# Substitutions in a Minibinder Against Cmr5

The target was the type III-B CRISPR module-associated protein Cmr5 from Nocardiopsis.

Target sequence: MSSVQRLDQELSGLALKILGERVSKDLRTRMRQLPSRLRGGGLAATYAFVLSKADPNPAKELGYAYHQLAMRIAEHVCHRRLLGGNGTVLPPKRFLEALSSATPAQYARASAEVDALATWLSRLADALYEPPKVADGTGDAGNASSPAEESHG

Starting binder sequence: SLAEDLEIIRLFLEIAVRNARLLMEEAEAQGGSPPALEKVYRYIRNFEQAYREITADFRERRREAQ

Co-folded model of the target and the binder:
């Protein structure tokens, strides 16, 4: 198995841990927006945004998914030693400190792998989405306002 | 807490300033070409939008705690 294939398997596994078994319409929408947030604002802005939404209470689907996202980003980047160090997982605020001290090359490398994770999250959120038959408002399965084609990879 | 929120904002701003500086250096290296300057302006606009969202979330969190 190539190192690229192993990384993809690791990232898809992390994405599944973040999303859980079933994905609501709101969580799907947020995860589909994540790649564009990273491209527009970058890793640090996106991470701060994730922290502003995070809630450790597992009863809060969206907040808890953001909490898991913050933890799993830090876990992945630290385990991969993309910012240097010994692989020890940093708590989210300490992780943000590490990003502030990173060289441009380290920051770019961490950003690339988080971009890949976000792509997996977007893809898997579509796959795990359980469409409601009774939606608040007029929506139904296959949200017409987004690119409904599942060809994005 | 307010102290934790401010710490996150400080760290975010530090990284944003560094990234903007790197983009400005790149633009200067290209003689201030319109494409290079557009990258700087796009970054600043995206940063401003992110800052508004994050601070609004933190302010809402504080209101709910009262």
């Amino acid at each position: 198995m190539s190192s690229v294939q192993r990384l993809d398997q690791e990232l898809s596994g992390l994405a599944l841990k973040i999303l859980g078994e079933r994905v609501s319409k709101d969580l799907r929408t947020r995860m589909r927006q994540l790649p564009s947030r990273l491209r527009g604002g970058g890793l640090a802005a996106t991470y701060a945004f994730v922290l502003s939404k995070a809630d450790p209470n597992p009863a809060k689907e969206l907040g808890y998914a953001y909490h898991q996202l913050a933890m799993r980003i830090a876990e992945h980047v630290c385990h991969r030693r993309l910012l240097g160090g010994n692989g020890t997982v940093l708590p989210p605020k300490r992780f943000l400190e590490a990003l502030s001290s990173a060289t441009p090359a380290q920051y770019a490398r961490a950003s690339a792998e988080v971009d890949a994770l976000a792509t997996w999250l977007s893809r898997l959120a579509d796959a795990l989405y359980e469409p409601p038959k009774v939606a608040d408002g007029t929506g139904d399965a296959g949200n017409a306002s987004s690119p409904a084609e599942e060809s994005h990879g | 807490s307010l102290a934790e929120d401010l710490e996150i904002i400080r760290l975010f701003l530090e990284i944003a300033v560094r990234n903007a500086r790197l983009l400005m250096e790149e633009a200067e290296a290209q003689g201030g070409s319109p494409p290079a300057l557009e990258k700087v302006y796009r970054y600043i606009r995206n940063f401003e939008q992110a800052y508004r969202e994050i601070t609004a979330d933190f302010r809402e969190r504080r209101r709910e705690a009262q």

All structures and binding changes described here were predicted by a computational model, not observed in experiments.

## Arg61 to Leu

Changing Arg61 to Leu, in the binder's second helix, produced a large predicted loss against the starting design. Arginine had rested against target Ser52 and hydrogen-bonded to the backbone of Leu51 and Ser52. A leucine side chain cannot donate such bonds, which may explain why the mutant could not be placed reliably on the target.

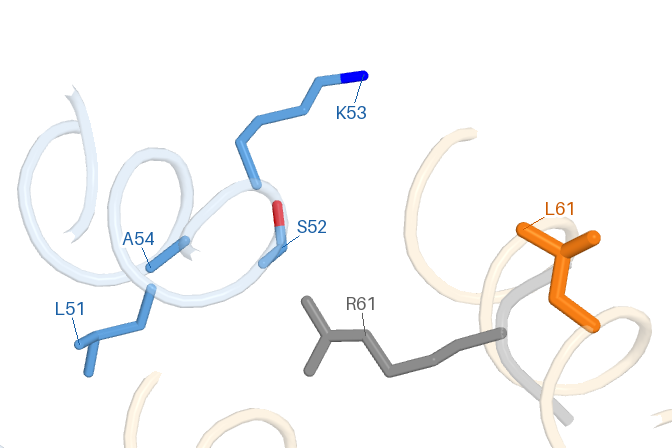
Arg61 (gray) to Leu (orange), overlaid on the earlier design's pose beside target Leu51 through Ala54 (blue). Here and below, any dashes link polar atoms that lie close in one sampled model; the description keeps to bonds found in a majority of the models.

## Arg18 to His

In the first helix, Arg18 to His scored far below the starting design. Arginine had donated a hydrogen bond to the backbone of Ala102, in a target loop. The mutant's binding geometry was uncertain, but histidine may be too short to reach that backbone.

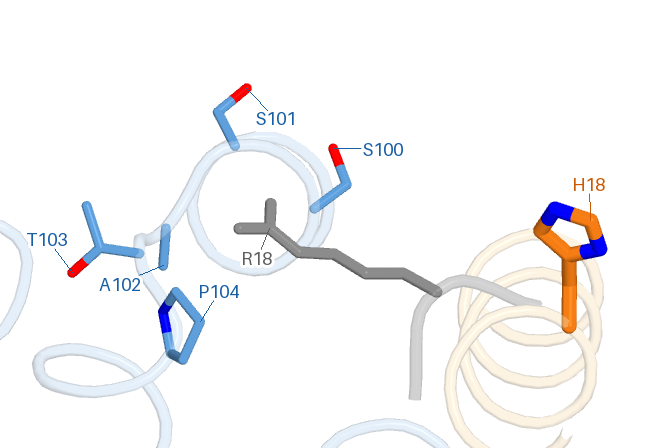
Arg18 to His, superimposed on the earlier pose near target Ser100 through Pro104.

## Arg18 to Met

Arg18 to Met came out behind the starting design in the prediction, though by less than histidine had. Again, no dependable arrangement of the complex emerged. Methionine is long and flexible but lacks a side-chain donor, so it presumably forfeited the bond to target Ala102.

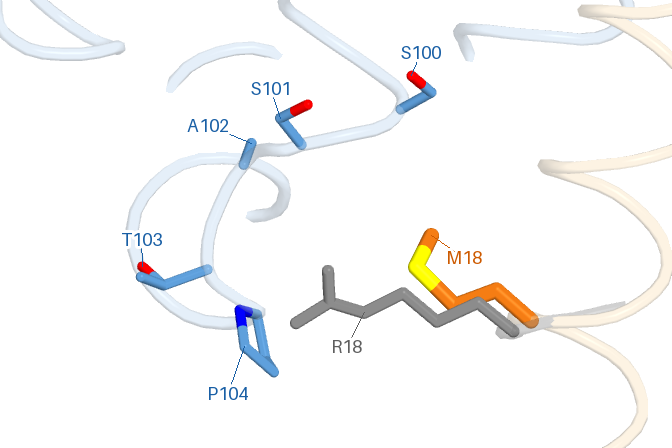
Arg18 to Met, with target Ser100 through Pro104.

## Arg18 to Lys and Asp57 to Gly

Together, Arg18 to Lys and Asp57 to Gly gave a large predicted gain, and this mutant became the best design so far. Lysine kept the hydrogen bond to the backbone of target Ala102 and also reached that of Ser100. In the second helix, Asp57 had lain against target Ser52 and Lys53, with a hydrogen bond to the former and a salt bridge to the latter, whereas glycine only grazed them. Nearby, binder Glu53 gained contact with target Phe49, and binder Phe58 with target Leu51.

Lysine's ammonium group may have suited the neighboring carbonyls, and removing the aspartate may have let the helix settle closer. Neither substitution was made alone, so the credit could not be assigned.

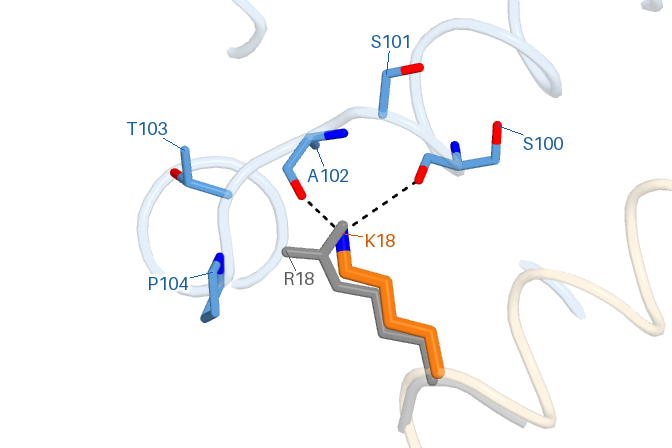
Arg18 to Lys, beside target Ser100 through Pro104.

## Phe58 to Thr

By the score, Phe58 to Thr was far inferior to the best design so far. The aromatic ring, on the second helix, had covered target Leu51 and Ser52. The mutant's position on the target was unresolved, but the small, partly polar threonine probably could not replace that broad surface.

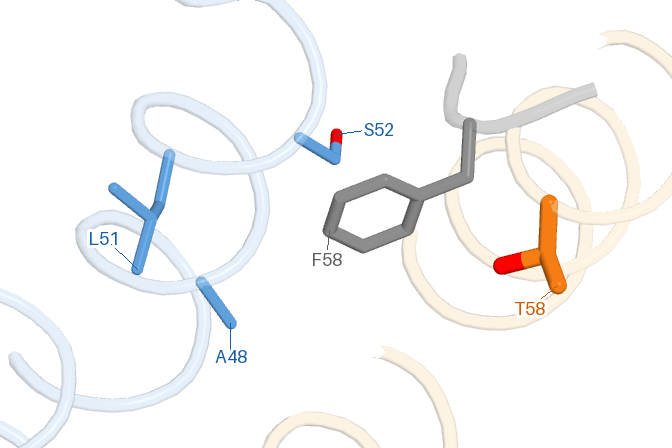
Phe58 to Thr, with target Ala48, Leu51 and Ser52.

## Glu14 to Arg

Glu14 to Arg left the prediction essentially unchanged and was not kept. Both side chains merely brushed target Ser100 from the first helix. Tolerance of a full charge reversal suggested that this position contributed little to recognition.

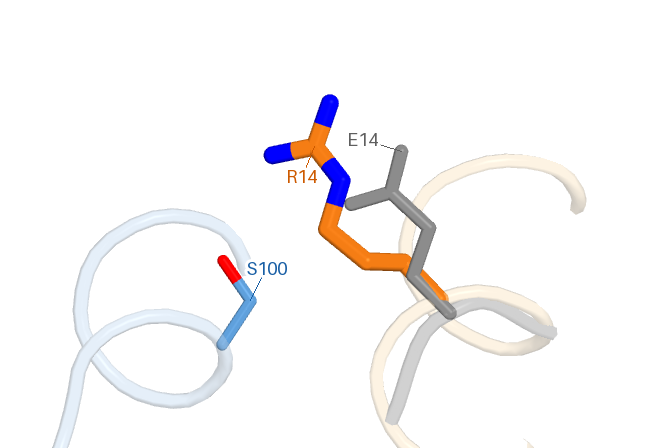
Glu14 to Arg, near target Ser100.

## Leu11 to Ser

A large predicted loss followed the substitution of Leu11 to Ser in the first helix. Leucine had packed against target Leu96 and Glu97, while serine reached only Leu96. Target Lys93 lost its contact with binder Glu7 but gained one with Ile8 and a salt bridge with Glu4, and binder Phe12 met target Ala44. These additions apparently did not compensate for the missing hydrophobic bulk.

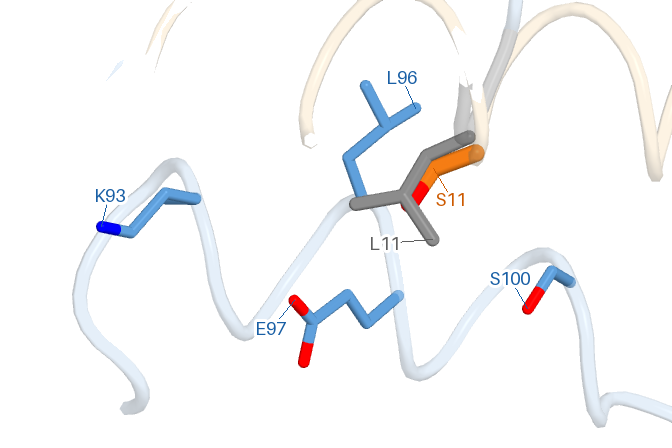
Leu11 to Ser, with target Lys93, Leu96, Glu97 and Ser100.

## Leu11 to Asn

Leu11 to Asn scored below the best design so far, less severely than serine. Asparagine preserved the contacts with target Leu96 and Glu97, while target Lys93 again exchanged binder Glu7 for Ile8. Being closer to leucine in size, asparagine probably filled the space better than serine, but its polar amide was likely a poor partner for target Leu96.

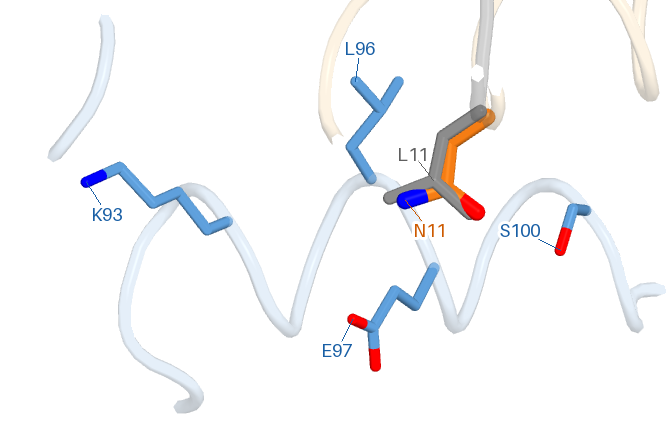
Leu11 to Asn, facing target Lys93, Leu96, Glu97 and Ser100.

## Asn46 to Ser

Asn46 to Ser, in the second helix, came out about level in the prediction, and asparagine was retained. Each residue sat against target Gly40 and hydrogen-bonded to its backbone. Glycine leaves the main chain accessible, and either small polar side chain seemed able to use it.

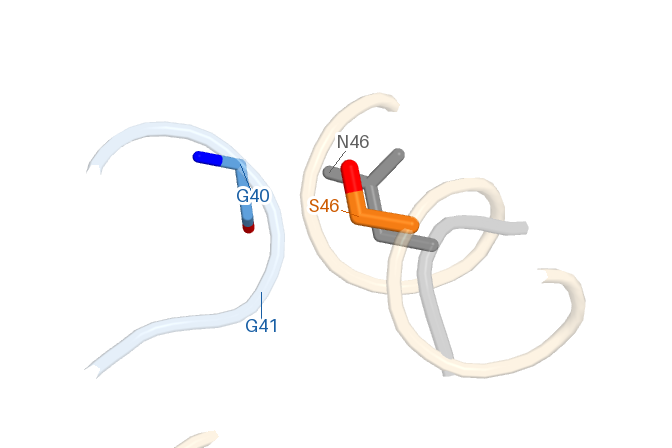
Asn46 to Ser, beside target Gly40 and Gly41.

## Arg61 to Lys

The Arg61 to Lys mutant was superior by the score and became the best design so far. In the preceding design, arginine had bonded to the backbone of target Leu51 and Ala54. Lysine maintained those bonds and also lay against target Ser52 and Lys53. Its slimmer chain may have followed the end of the target helix more closely while supplying the donor that leucine had lacked.

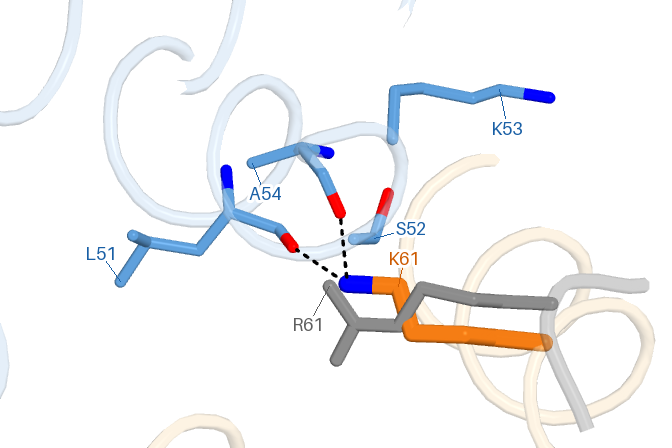
Arg61 to Lys, with target Leu51 through Ala54.

## Leu11 to Asn and Glu53 to Ala

Combining Leu11 to Asn with Glu53 to Ala put the mutant far behind in the prediction. Asn11 still touched target Leu96 and Glu97, and binder Ile8 gained contact with target Lys93. On the second helix, Ala53 stayed against target Phe49 but lost glutamate's salt bridge to Arg37. Asn11 alone had cost less in an earlier design, which suggested, without proving, that the broken salt bridge added to the penalty.

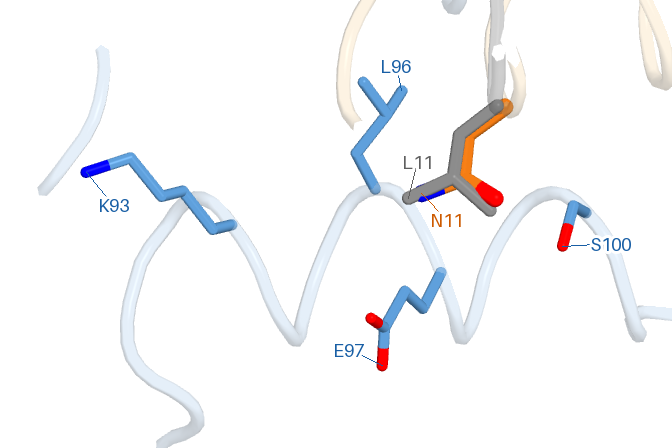
Leu11 to Asn in the double mutant, near target Lys93, Leu96, Glu97 and Ser100.

## Gly57 to Thr and Lys61 to Trp

The mutant carrying Gly57 to Thr and Lys61 to Trp scored far below the best design so far, and its placement was unreliable. Glycine had skimmed target Ser52 and Lys53, while lysine had packed there and bonded to the adjacent backbone. Added bulk may have crowded this patch, or tryptophan may have failed to reproduce lysine's bonds. The effects could not be separated.

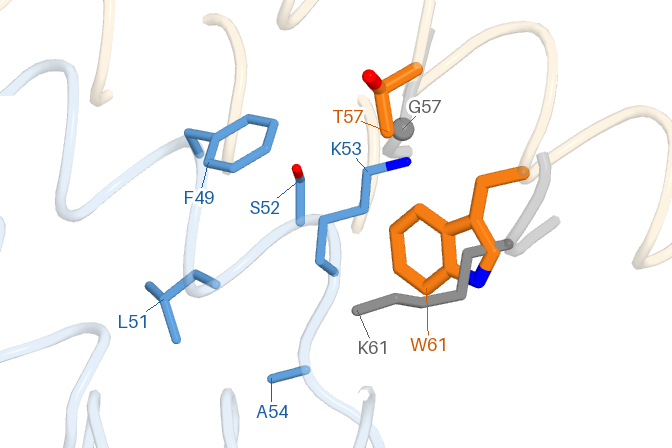
Gly57 to Thr and Lys61 to Trp, with target Phe49 and Leu51 through Ala54.

## Ala50 to Thr

Ala50 to Thr, in the second helix, brought a large predicted loss. Alanine had scarcely met target Ala45. Threonine pressed against it, while binder Ile54 lost its own contact with that residue and binder Glu64 gained a salt bridge to target Lys60. The branched side chain plausibly acted as a wedge between closely spaced helices, so alanine's sparse contact need not have meant spare room.

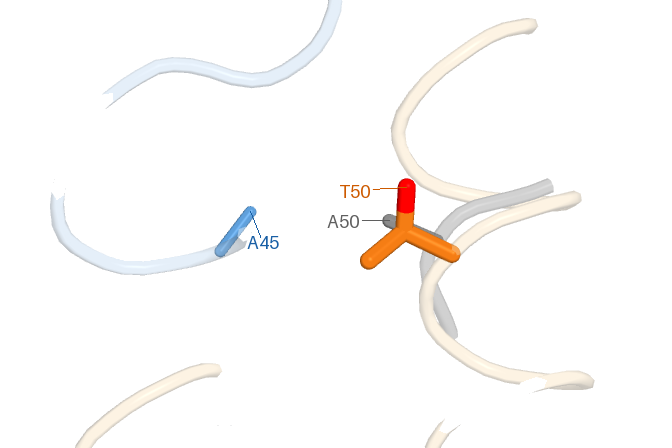
Ala50 to Thr, opposite target Ala45.

## Glu53 to Trp

With Glu53 to Trp, the design was inferior by the score. Tryptophan lay against target Arg37 and Phe49, but the salt bridge to Arg37 was gone. As the alanine-containing double mutant had hinted, a complementary charge seemed valuable here, and a large ring did not make up for it.

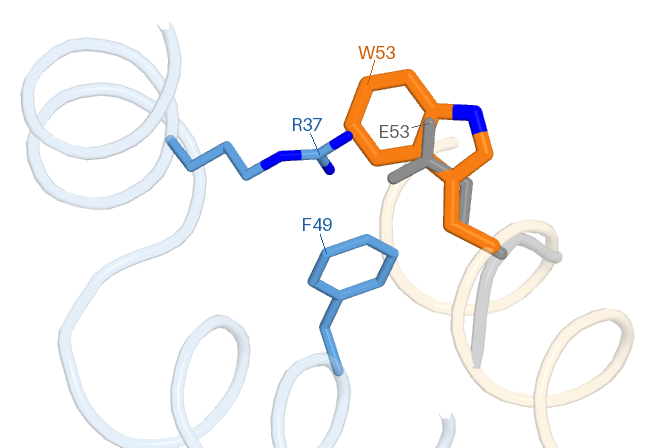
Glu53 to Trp, with target Arg37 and Phe49.

## Asn46 to His

Asn46 to His scored about the same as the best design so far and was not carried forward. Histidine remained against target Gly40 without the backbone hydrogen bond, and a salt bridge between binder Glu60 and target Lys53 also disappeared. Neither interaction therefore appeared essential.

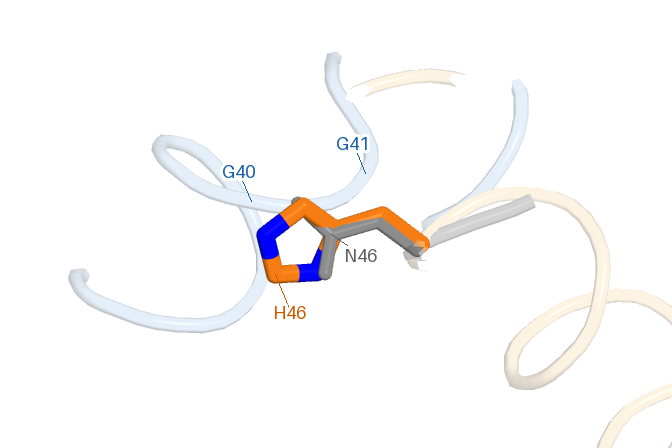
Asn46 to His, near target Gly40 and Gly41.

## Leu11 to Arg and Ile54 to Asn

The pair Leu11 to Arg and Ile54 to Asn came out far behind in the prediction, with no trustworthy bound structure. Leu11 had contacted target Leu96 and Glu97, and Ile54 had nestled among target Ala45, Ala48 and Phe49. Polar groups probably disrupted hydrophobic packing from both binder helices, although each substitution's share remained unknown.

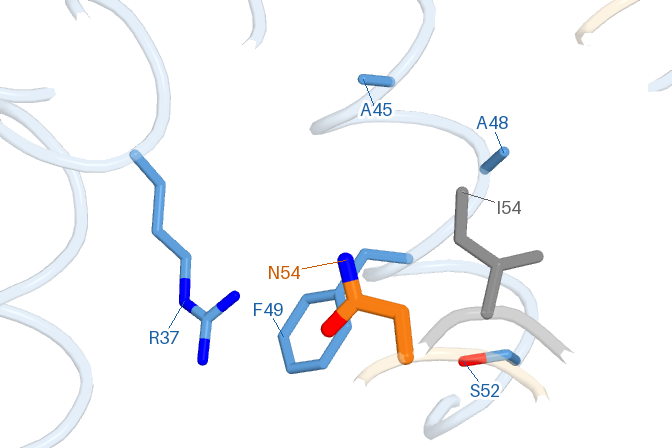
Ile54 to Asn, overlaid on the earlier pose with target Arg37, Ala45, Ala48, Phe49 and Ser52.

## Ile8 to Val

No appreciable predicted change accompanied Ile8 to Val in the first helix, so isoleucine stayed. Both residues contacted target Ala48, Leu51 and Leu96. Valine is one carbon smaller but likewise branched and nonpolar, which apparently sufficed for this patch.

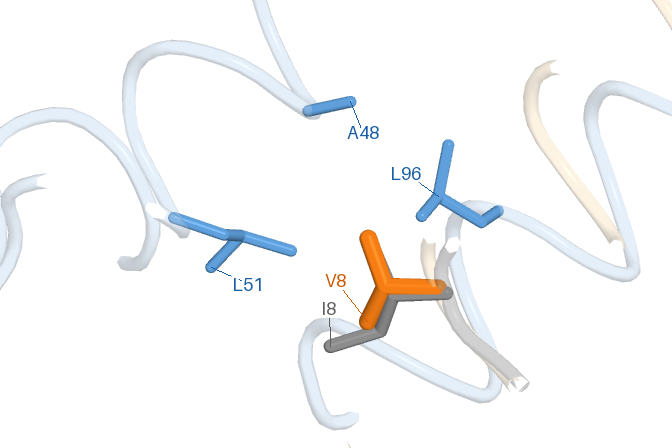
Ile8 to Val, among target Ala48, Leu51 and Leu96.

## Phe58 to Ile

Phe58 to Ile was far inferior by the score. Isoleucine touched target Ser52 but no longer reached Leu51. Binder Lys61 gained a bond to the backbone of target Ser52, and the first helix changed contacts too: Ile8 lost target Leu96, Ile15 traded target Tyr107 for Leu96, and Leu22 lost target Pro104. Taken with the threonine result, this implied that hydrophobicity alone was insufficient and that the ring's reach helped seat the whole binder.

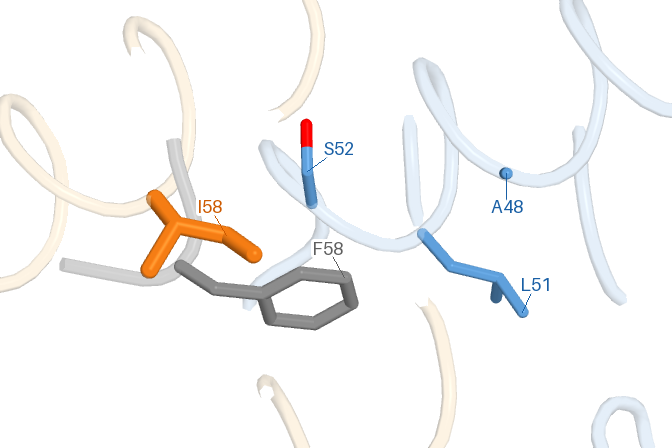
Phe58 to Ile, beside target Ala48, Leu51 and Ser52.

## Phe47 to Gln

Phe47 to Gln, in the second helix, yielded a predicted gain and was kept. Phenylalanine had made no consistent contact with the target, whereas glutamine hydrogen-bonded to the backbone of target Gly41. The flexible amide probably helped by engaging exposed main chain in a way that a phenyl ring could not.

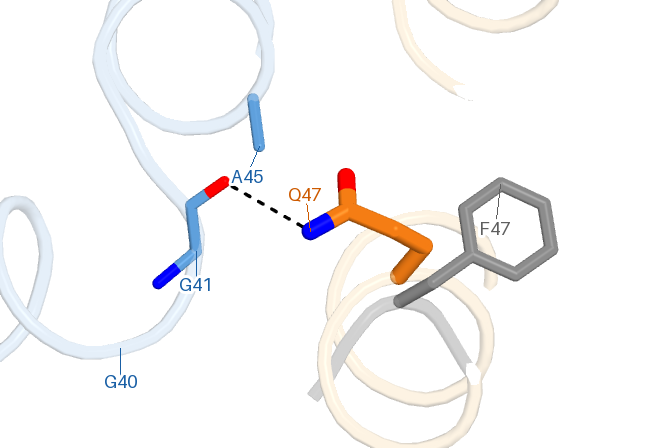
Phe47 to Gln, with target Gly40, Gly41 and Ala45.

## The resulting design

The best design overall combined Arg18 to Lys, Phe47 to Gln, Asp57 to Gly and Arg61 to Lys. It scored far above the starting design, and its interface was predicted with confidence.

Final binder sequence: SLAEDLEIIRLFLEIAVKNARLLMEEAEAQGGSPPALEKVYRYIRNQEQAYREITAGFREKRREAQ

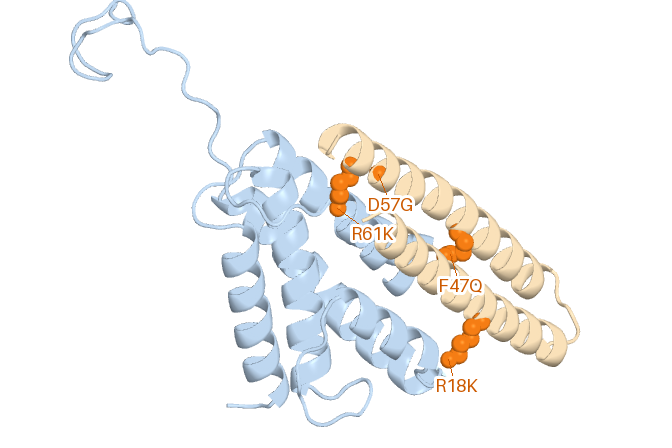
The whole final complex, with the target in pale blue, the binder in pale orange and side chains that differ from the start as orange spheres.

## What the predictions favored against Cmr5

The predictions favored a nonpolar center built from both binder helices. Ile8, Leu11, Phe12, Ile15, Ile54 and Phe58 covered the target surface around Ala48, Phe49, Leu51 and Leu96, with binder Leu22 extending to target Pro104. Leucine was preferred to polar residues at position 11, and phenylalanine to smaller branched ones at 58, while position 8 accepted valine. The roles of Phe12, Ile15 and Leu22 rested on modelled contacts alone.

Around that center, the favored binder residues hydrogen-bonded to the target backbone: Lys18 to Ser100 and Ala102, Lys61 to Leu51 and Ala54, and Gln47 to Gly41. Binder Glu53 supplied a negative charge opposite target Arg37. Alanine suited binder position 50, and glycine was compatible with 57, although its effect was never isolated. Positions 14 and 46 tolerated the substitutions tried.

By these predictions, the changes to avoid were polar groups in the nonpolar center, loss of the ring at 58, loss of a long, positively charged donor at 18 or 61, removal of the acid at 53, and added bulk at 50.